An arginine on one helix of the target, a restriction endonuclease from Halobacteria, offers a binder both a charged tip for hydrogen bonding and a long stem for packing. Beside it, a second helix presents a strip of hydrophobic side chains.

The target sequence is: MGSFATSVQASLRDQLAVRHPELEWETEYHIAGTPVDVAGTTDSHLYLLELEWRRADPADNAAKLFRHLDEETVEGTTVVLFQIFTEYYQLARGGVSSKRKNAEFVGRIATETIDQLTYRPVEFELDPPKRGADRPENWEEIADETAVRISNLISDDEPES

The starting minibinder, 72 residues long, is: GYLAKFPPNMRFLIRLLKRLKKKYIASGGDPALRKLFEEFKAFNFALAPGEEDVIEAFLASDSDSDDSDDDQ

All structures and binding outcomes here are computed predictions, and none comes from an experiment. The binder's first helix lies across that arginine, R67, while its second follows target F105 and I109. Each step alters the parent sequence, meaning the best design so far.

The first step combines N9G, F12E and L13I. Binder N9 hydrogen-bonds to target D60 and R67, F12 rests on target F66, R67, D70 and I114, and L13 touches target A63 and V106. The predicted effect on binding is strongly unfavorable. The pose shifts, G9 keeps only a backbone hydrogen bond to D60, and E12 forms a salt bridge with R67, probably poor compensation for the lost packing.

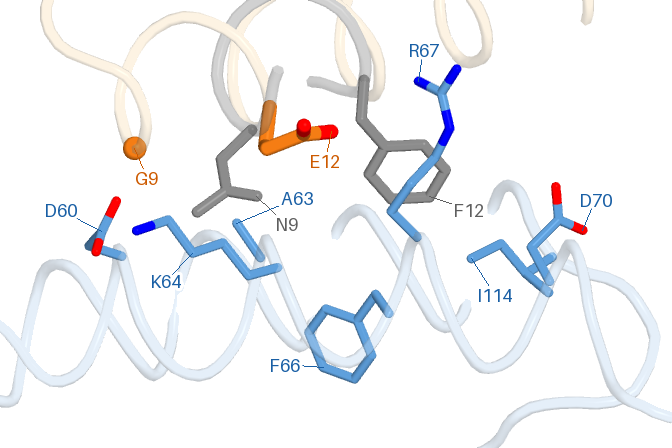
F12E and N9G near target D60, F66 and R67, with old side chains gray, new ones orange and target residues blue. The close-ups each come from a single predicted structure, whose polar contacts are dashed; some don't hold up in repeat predictions, and the text doesn't count them.

Next come F12M, L33R and F43L. Alongside the F12 contacts, binder L33 touches target E112, and F43 covers target N102, F105 and V106. Introduced together, the substitutions impair predicted binding. M12 loses I114, R33 leaves E112, and L43 meets only target K101 and F105, suggesting that aliphatic chains cover these surfaces less well than rings.

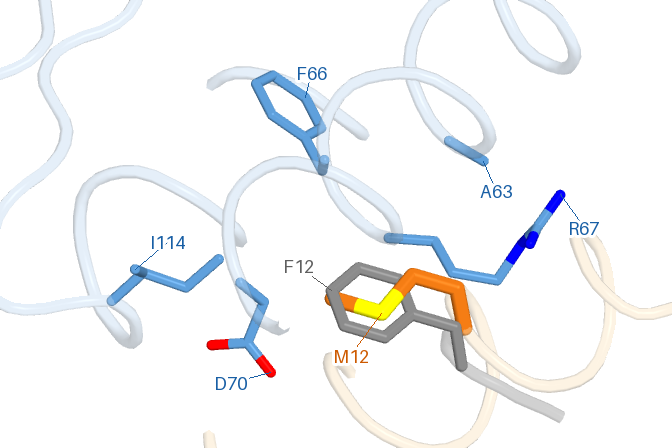
F12M beside target F66, R67, D70 and I114.

F43Y adds a hydroxyl to the ring lying on target F105, while I14V and S68A alter binder residues outside the interface. With these in place, predicted binding stays about level, and the parent is kept. Y43 still meets target N102 and F105, so another aromatic ring appears acceptable.

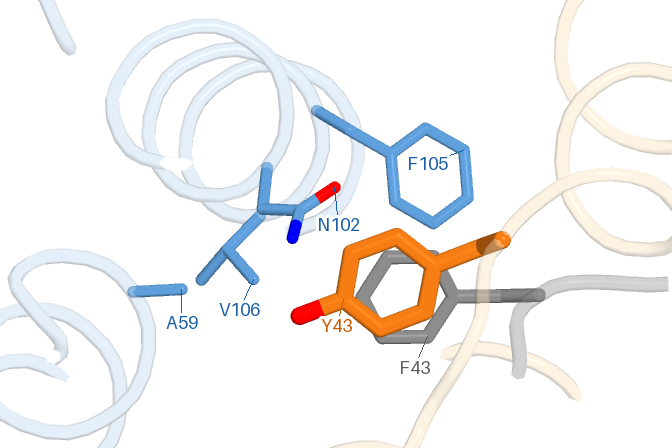
F43Y beside target N102, F105 and V106.

F43W enlarges the same ring, accompanied by K22R at a position with no steady target contact. The pair produces tighter predicted binding and enters the parent sequence. W43 preserves the packing and adds a hydrogen bond to target N102. Its indole NH is a plausible source of the gain, although R22 may contribute indirectly.

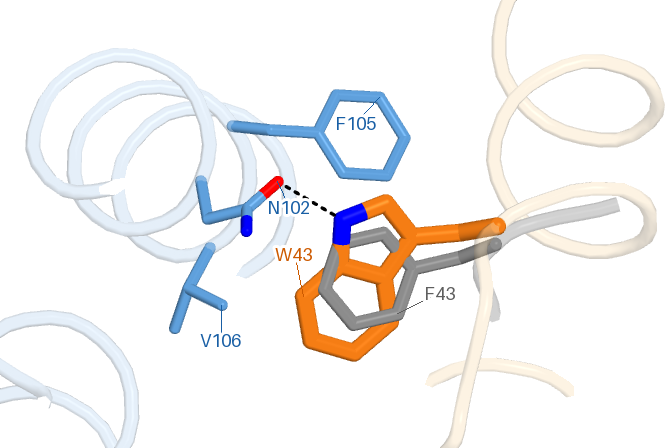
F43W beside target N102, F105 and V106.

The next step makes F12W, R19Y and L20E. Binder F12 sits against target F66, R19 forms a salt bridge with target D70, and both R19 and L20 touch target T113. The model suggests far lower affinity and cannot place the binder reliably. Crowding at position 12 or a new charge at 20 could be responsible.

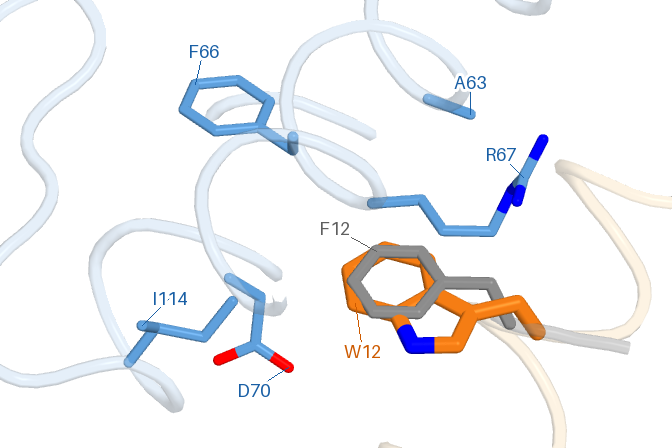
F12W among target F66, R67, D70 and I114.

P8I and R19P are then combined with D70N in the binder's own tail. P8 grazes target R67, R19 holds target D70 and T113, and binder D70 brushes target E71. Next to the parent, this variant is predicted to bind better, and all three substitutions are carried forward. I8 now rests on R67, P19 retains only packing against T113, and N70 has no steady partner. Since a salt bridge disappears and proline usually strains a helix, the contacts do not readily explain the gain.

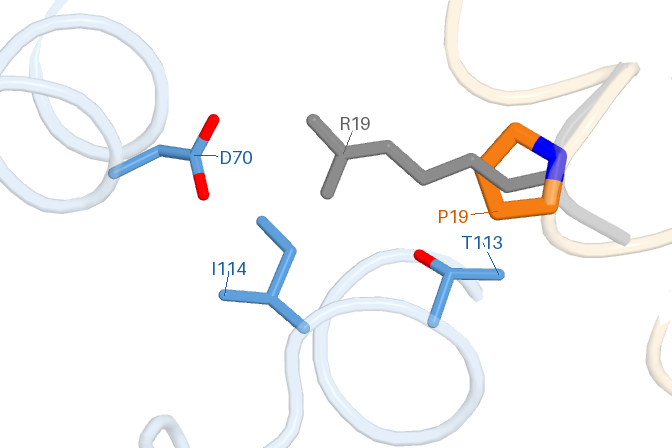
R19P near target D70, T113 and I114.

K5P changes a loop residue away from the target, while P19R and W43F reverse substitutions facing target T113 and N102, respectively. The computed effect on binding is unfavorable. R19 regains its salt bridge, but F43 lacks the hydrogen bond to N102, which may account for part of the loss.

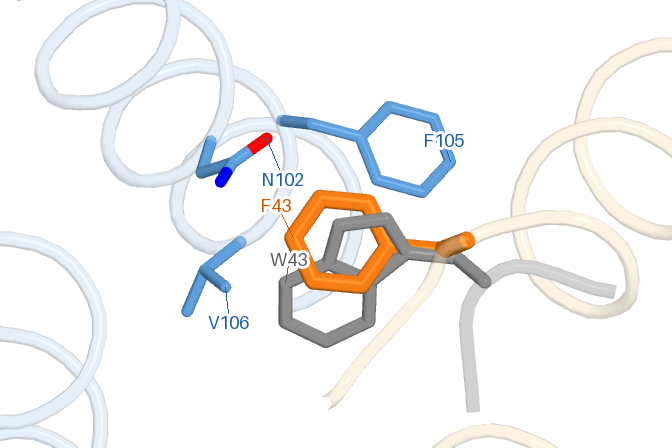
W43F beside target N102, F105 and V106.

Another pairing, I8P with W43F, replaces the isoleucine on target R67 and the tryptophan bonded to target N102. In this binder, it greatly impairs predicted binding. P8 hardly reaches R67, and F43 holds only target F105, so the interface probably loosens in two places at once.

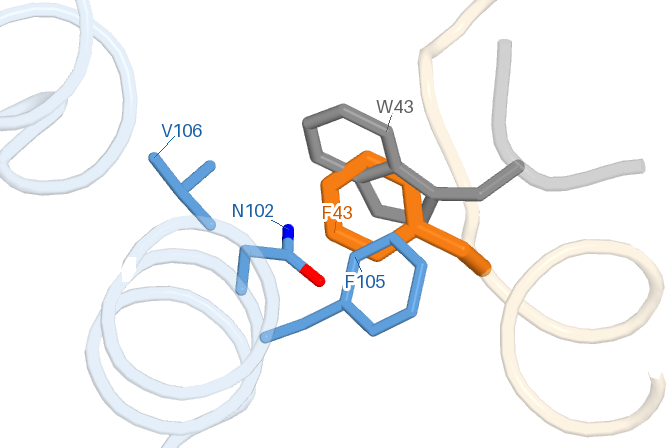
W43F with target N102, F105 and V106 alongside.

F12Y and E39W alter the ring against target F66, R67 and D70 and a glutamate that skims target F105. With both in place, predicted binding falls sharply, and no dependable pose emerges. The tyrosine hydroxyl may fit poorly, but the bulk of W39 could also be responsible.

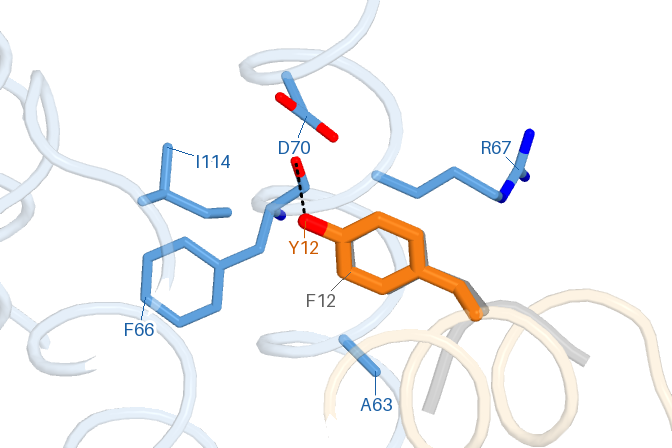
F12Y among target F66, R67, D70 and I114.

I8P and W43F, facing target R67 and N102, now accompany N9Q, which lengthens the side chain bonded to target D60 and R67. The result is much weaker predicted binding. Q9 touches target A63 and K64 but makes neither hydrogen bond, suggesting that reach matters. Its own cost is uncertain, because the other two substitutions fare badly without it.

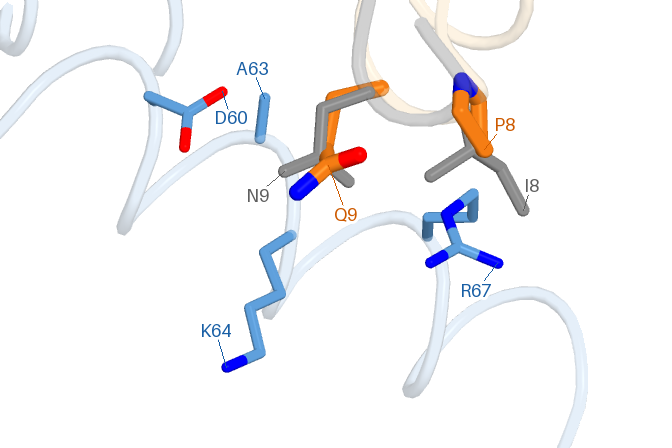
N9Q and I8P near target D60, A63, K64 and R67.

I8P and P19R together restore the starting residues opposite target R67 and T113. The model suggests that they leave affinity lower than before. R19 again pairs with target D70, but binder L13 loses target V106, and W43 loses its hydrogen bond to target N102. These distant losses may outweigh the salt bridge.

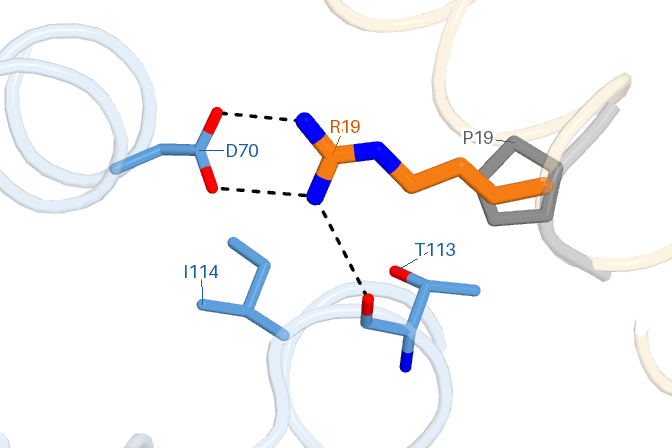
P19R near target D70, T113 and I114.

L16K, L36V and F40Y replace three binder residues that converge on target I109. Compared with the parent sequence, the variant is predicted to bind far worse. K16 still touches I109 and forms a salt bridge with target D70, but V36 and Y40 no longer reach I109. Thinning a hydrophobic cluster while adding a charge is the likely cost.

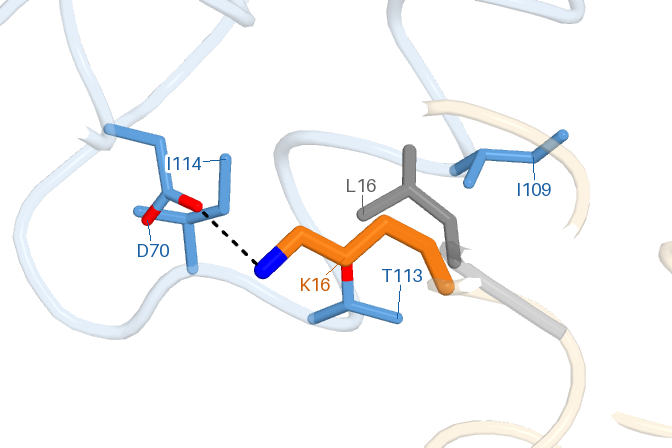
L16K among target D70, I109, T113 and I114.

F12Q and L16S put polar groups where the binder covers target F66, I109 and I114. Their predicted effect is strongly unfavorable. The binder finds no reliable placement, plausibly because glutamine and serine offer too little nonpolar surface.

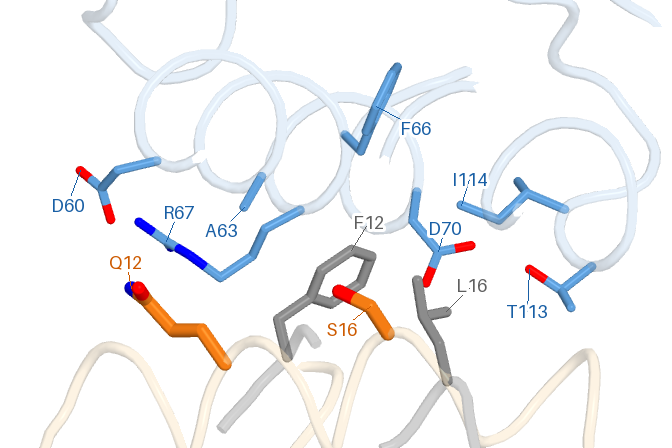
F12Q and L16S, laid onto the earlier design's pose, near target F66, R67, D70 and I114.

I8P and W43F, at the contacts with target R67 and N102, are next joined by N44L, whose asparagine has no steady target partner. Introduced together, they improve predicted binding and define the new parent sequence. P8 rests on R67, and F43 covers target N102, F105 and V106. The same pair without N44L is predicted to bind far worse, so the difference belongs to the leucine. L44 makes no steady target contact either, but its greater helix propensity may stabilize the helix that presents F43.

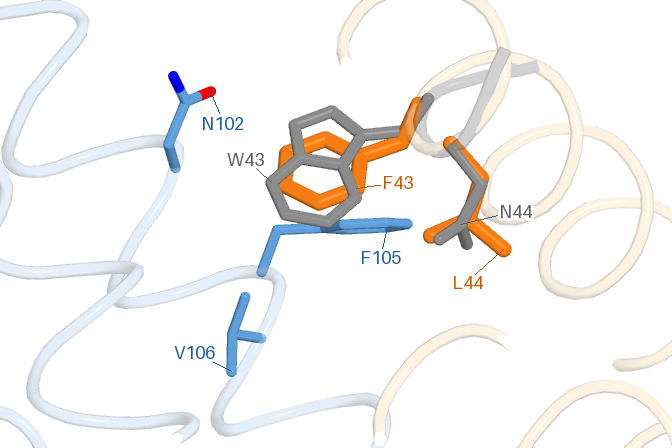
W43F and N44L near target N102, F105 and V106.

P19R, facing target T113, now comes with A46G and E51D, both outside the interface. With these in place, predicted binding stays about level, and the parent is unchanged. R19 recovers the salt bridge to target D70 while binder L13 loses target V106, perhaps an even trade.

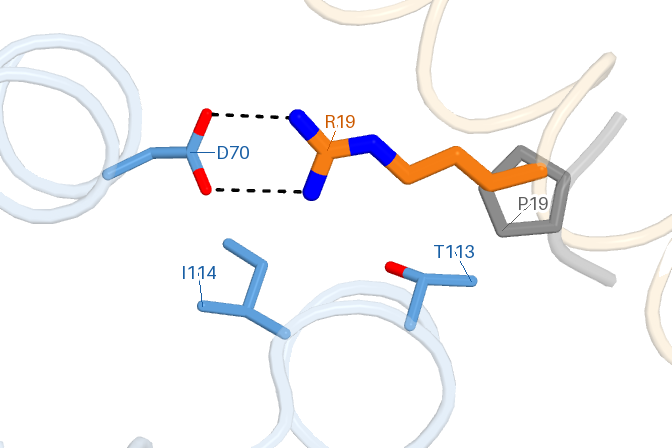
P19R beside target D70, T113 and I114.

F12Y, L16Y and F43L change the side chains lying on target F66, I109 and F105, respectively. What they produce is much weaker predicted binding, with no trustworthy pose. Two tyrosines may be too bulky or polar for this surface, and the ring at position 43 is lost as well.

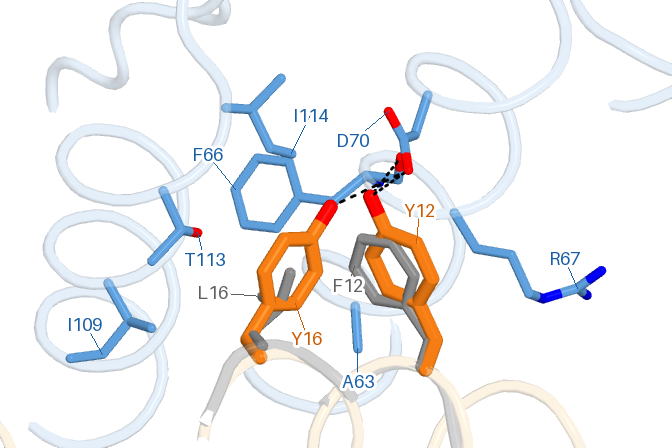
F12Y and L16Y among target F66, R67, I109 and I114.

P8D, N9W and F12V replace three binder residues surrounding target R67. The model suggests that they leave affinity far lower. D8 scarcely meets R67, W9 leans on target D60 without hydrogen bonding, and V12 reaches only R67. Lost polar bonds and lost aromatic coverage probably both contribute.

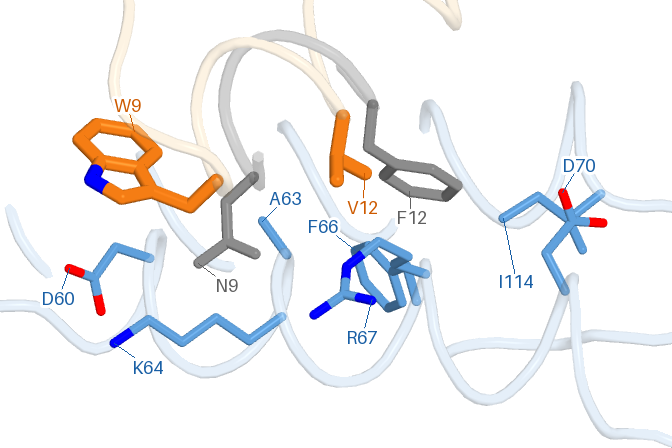
N9W and F12V near target D60, F66, R67 and D70.

The best design overall comes from the step combining I8P, W43F and N44L. It differs from the start by R19P, K22R, N44L and D70N, and is predicted to bind far better, with a confidently modelled interface.

Its sequence is: GYLAKFPPNMRFLIRLLKPLKRKYIASGGDPALRKLFEEFKAFLFALAPGEEDVIEAFLASDSDSDDSDNDQ

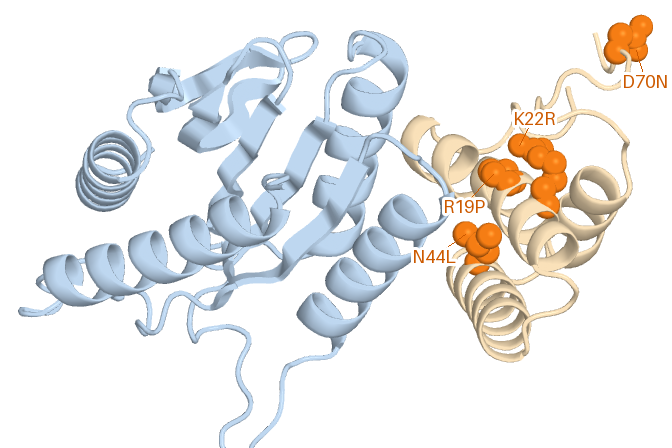
The final complex, with the target pale blue, the binder pale orange and side chains that differ from the start as orange spheres.

The predictions favor a binder with a short amide, N9, bridging target D60 and R67, and a phenylalanine, F12, against target F66 and R67. Hydrophobic binder residues L13, L16, L36 and F40 should cover target V106, I109 and I114. Position 43 favors an aromatic ring over target F105, either tryptophan or phenylalanine supported by L44. Proline is acceptable at position 19, where a salt bridge to target D70 appears dispensable.

The predictions disfavor replacing binder N9 or F12, placing polar or charged groups at position 16, and trading hydrophobic packing for salt bridges, although each of these warnings rests on substitutions made in combination.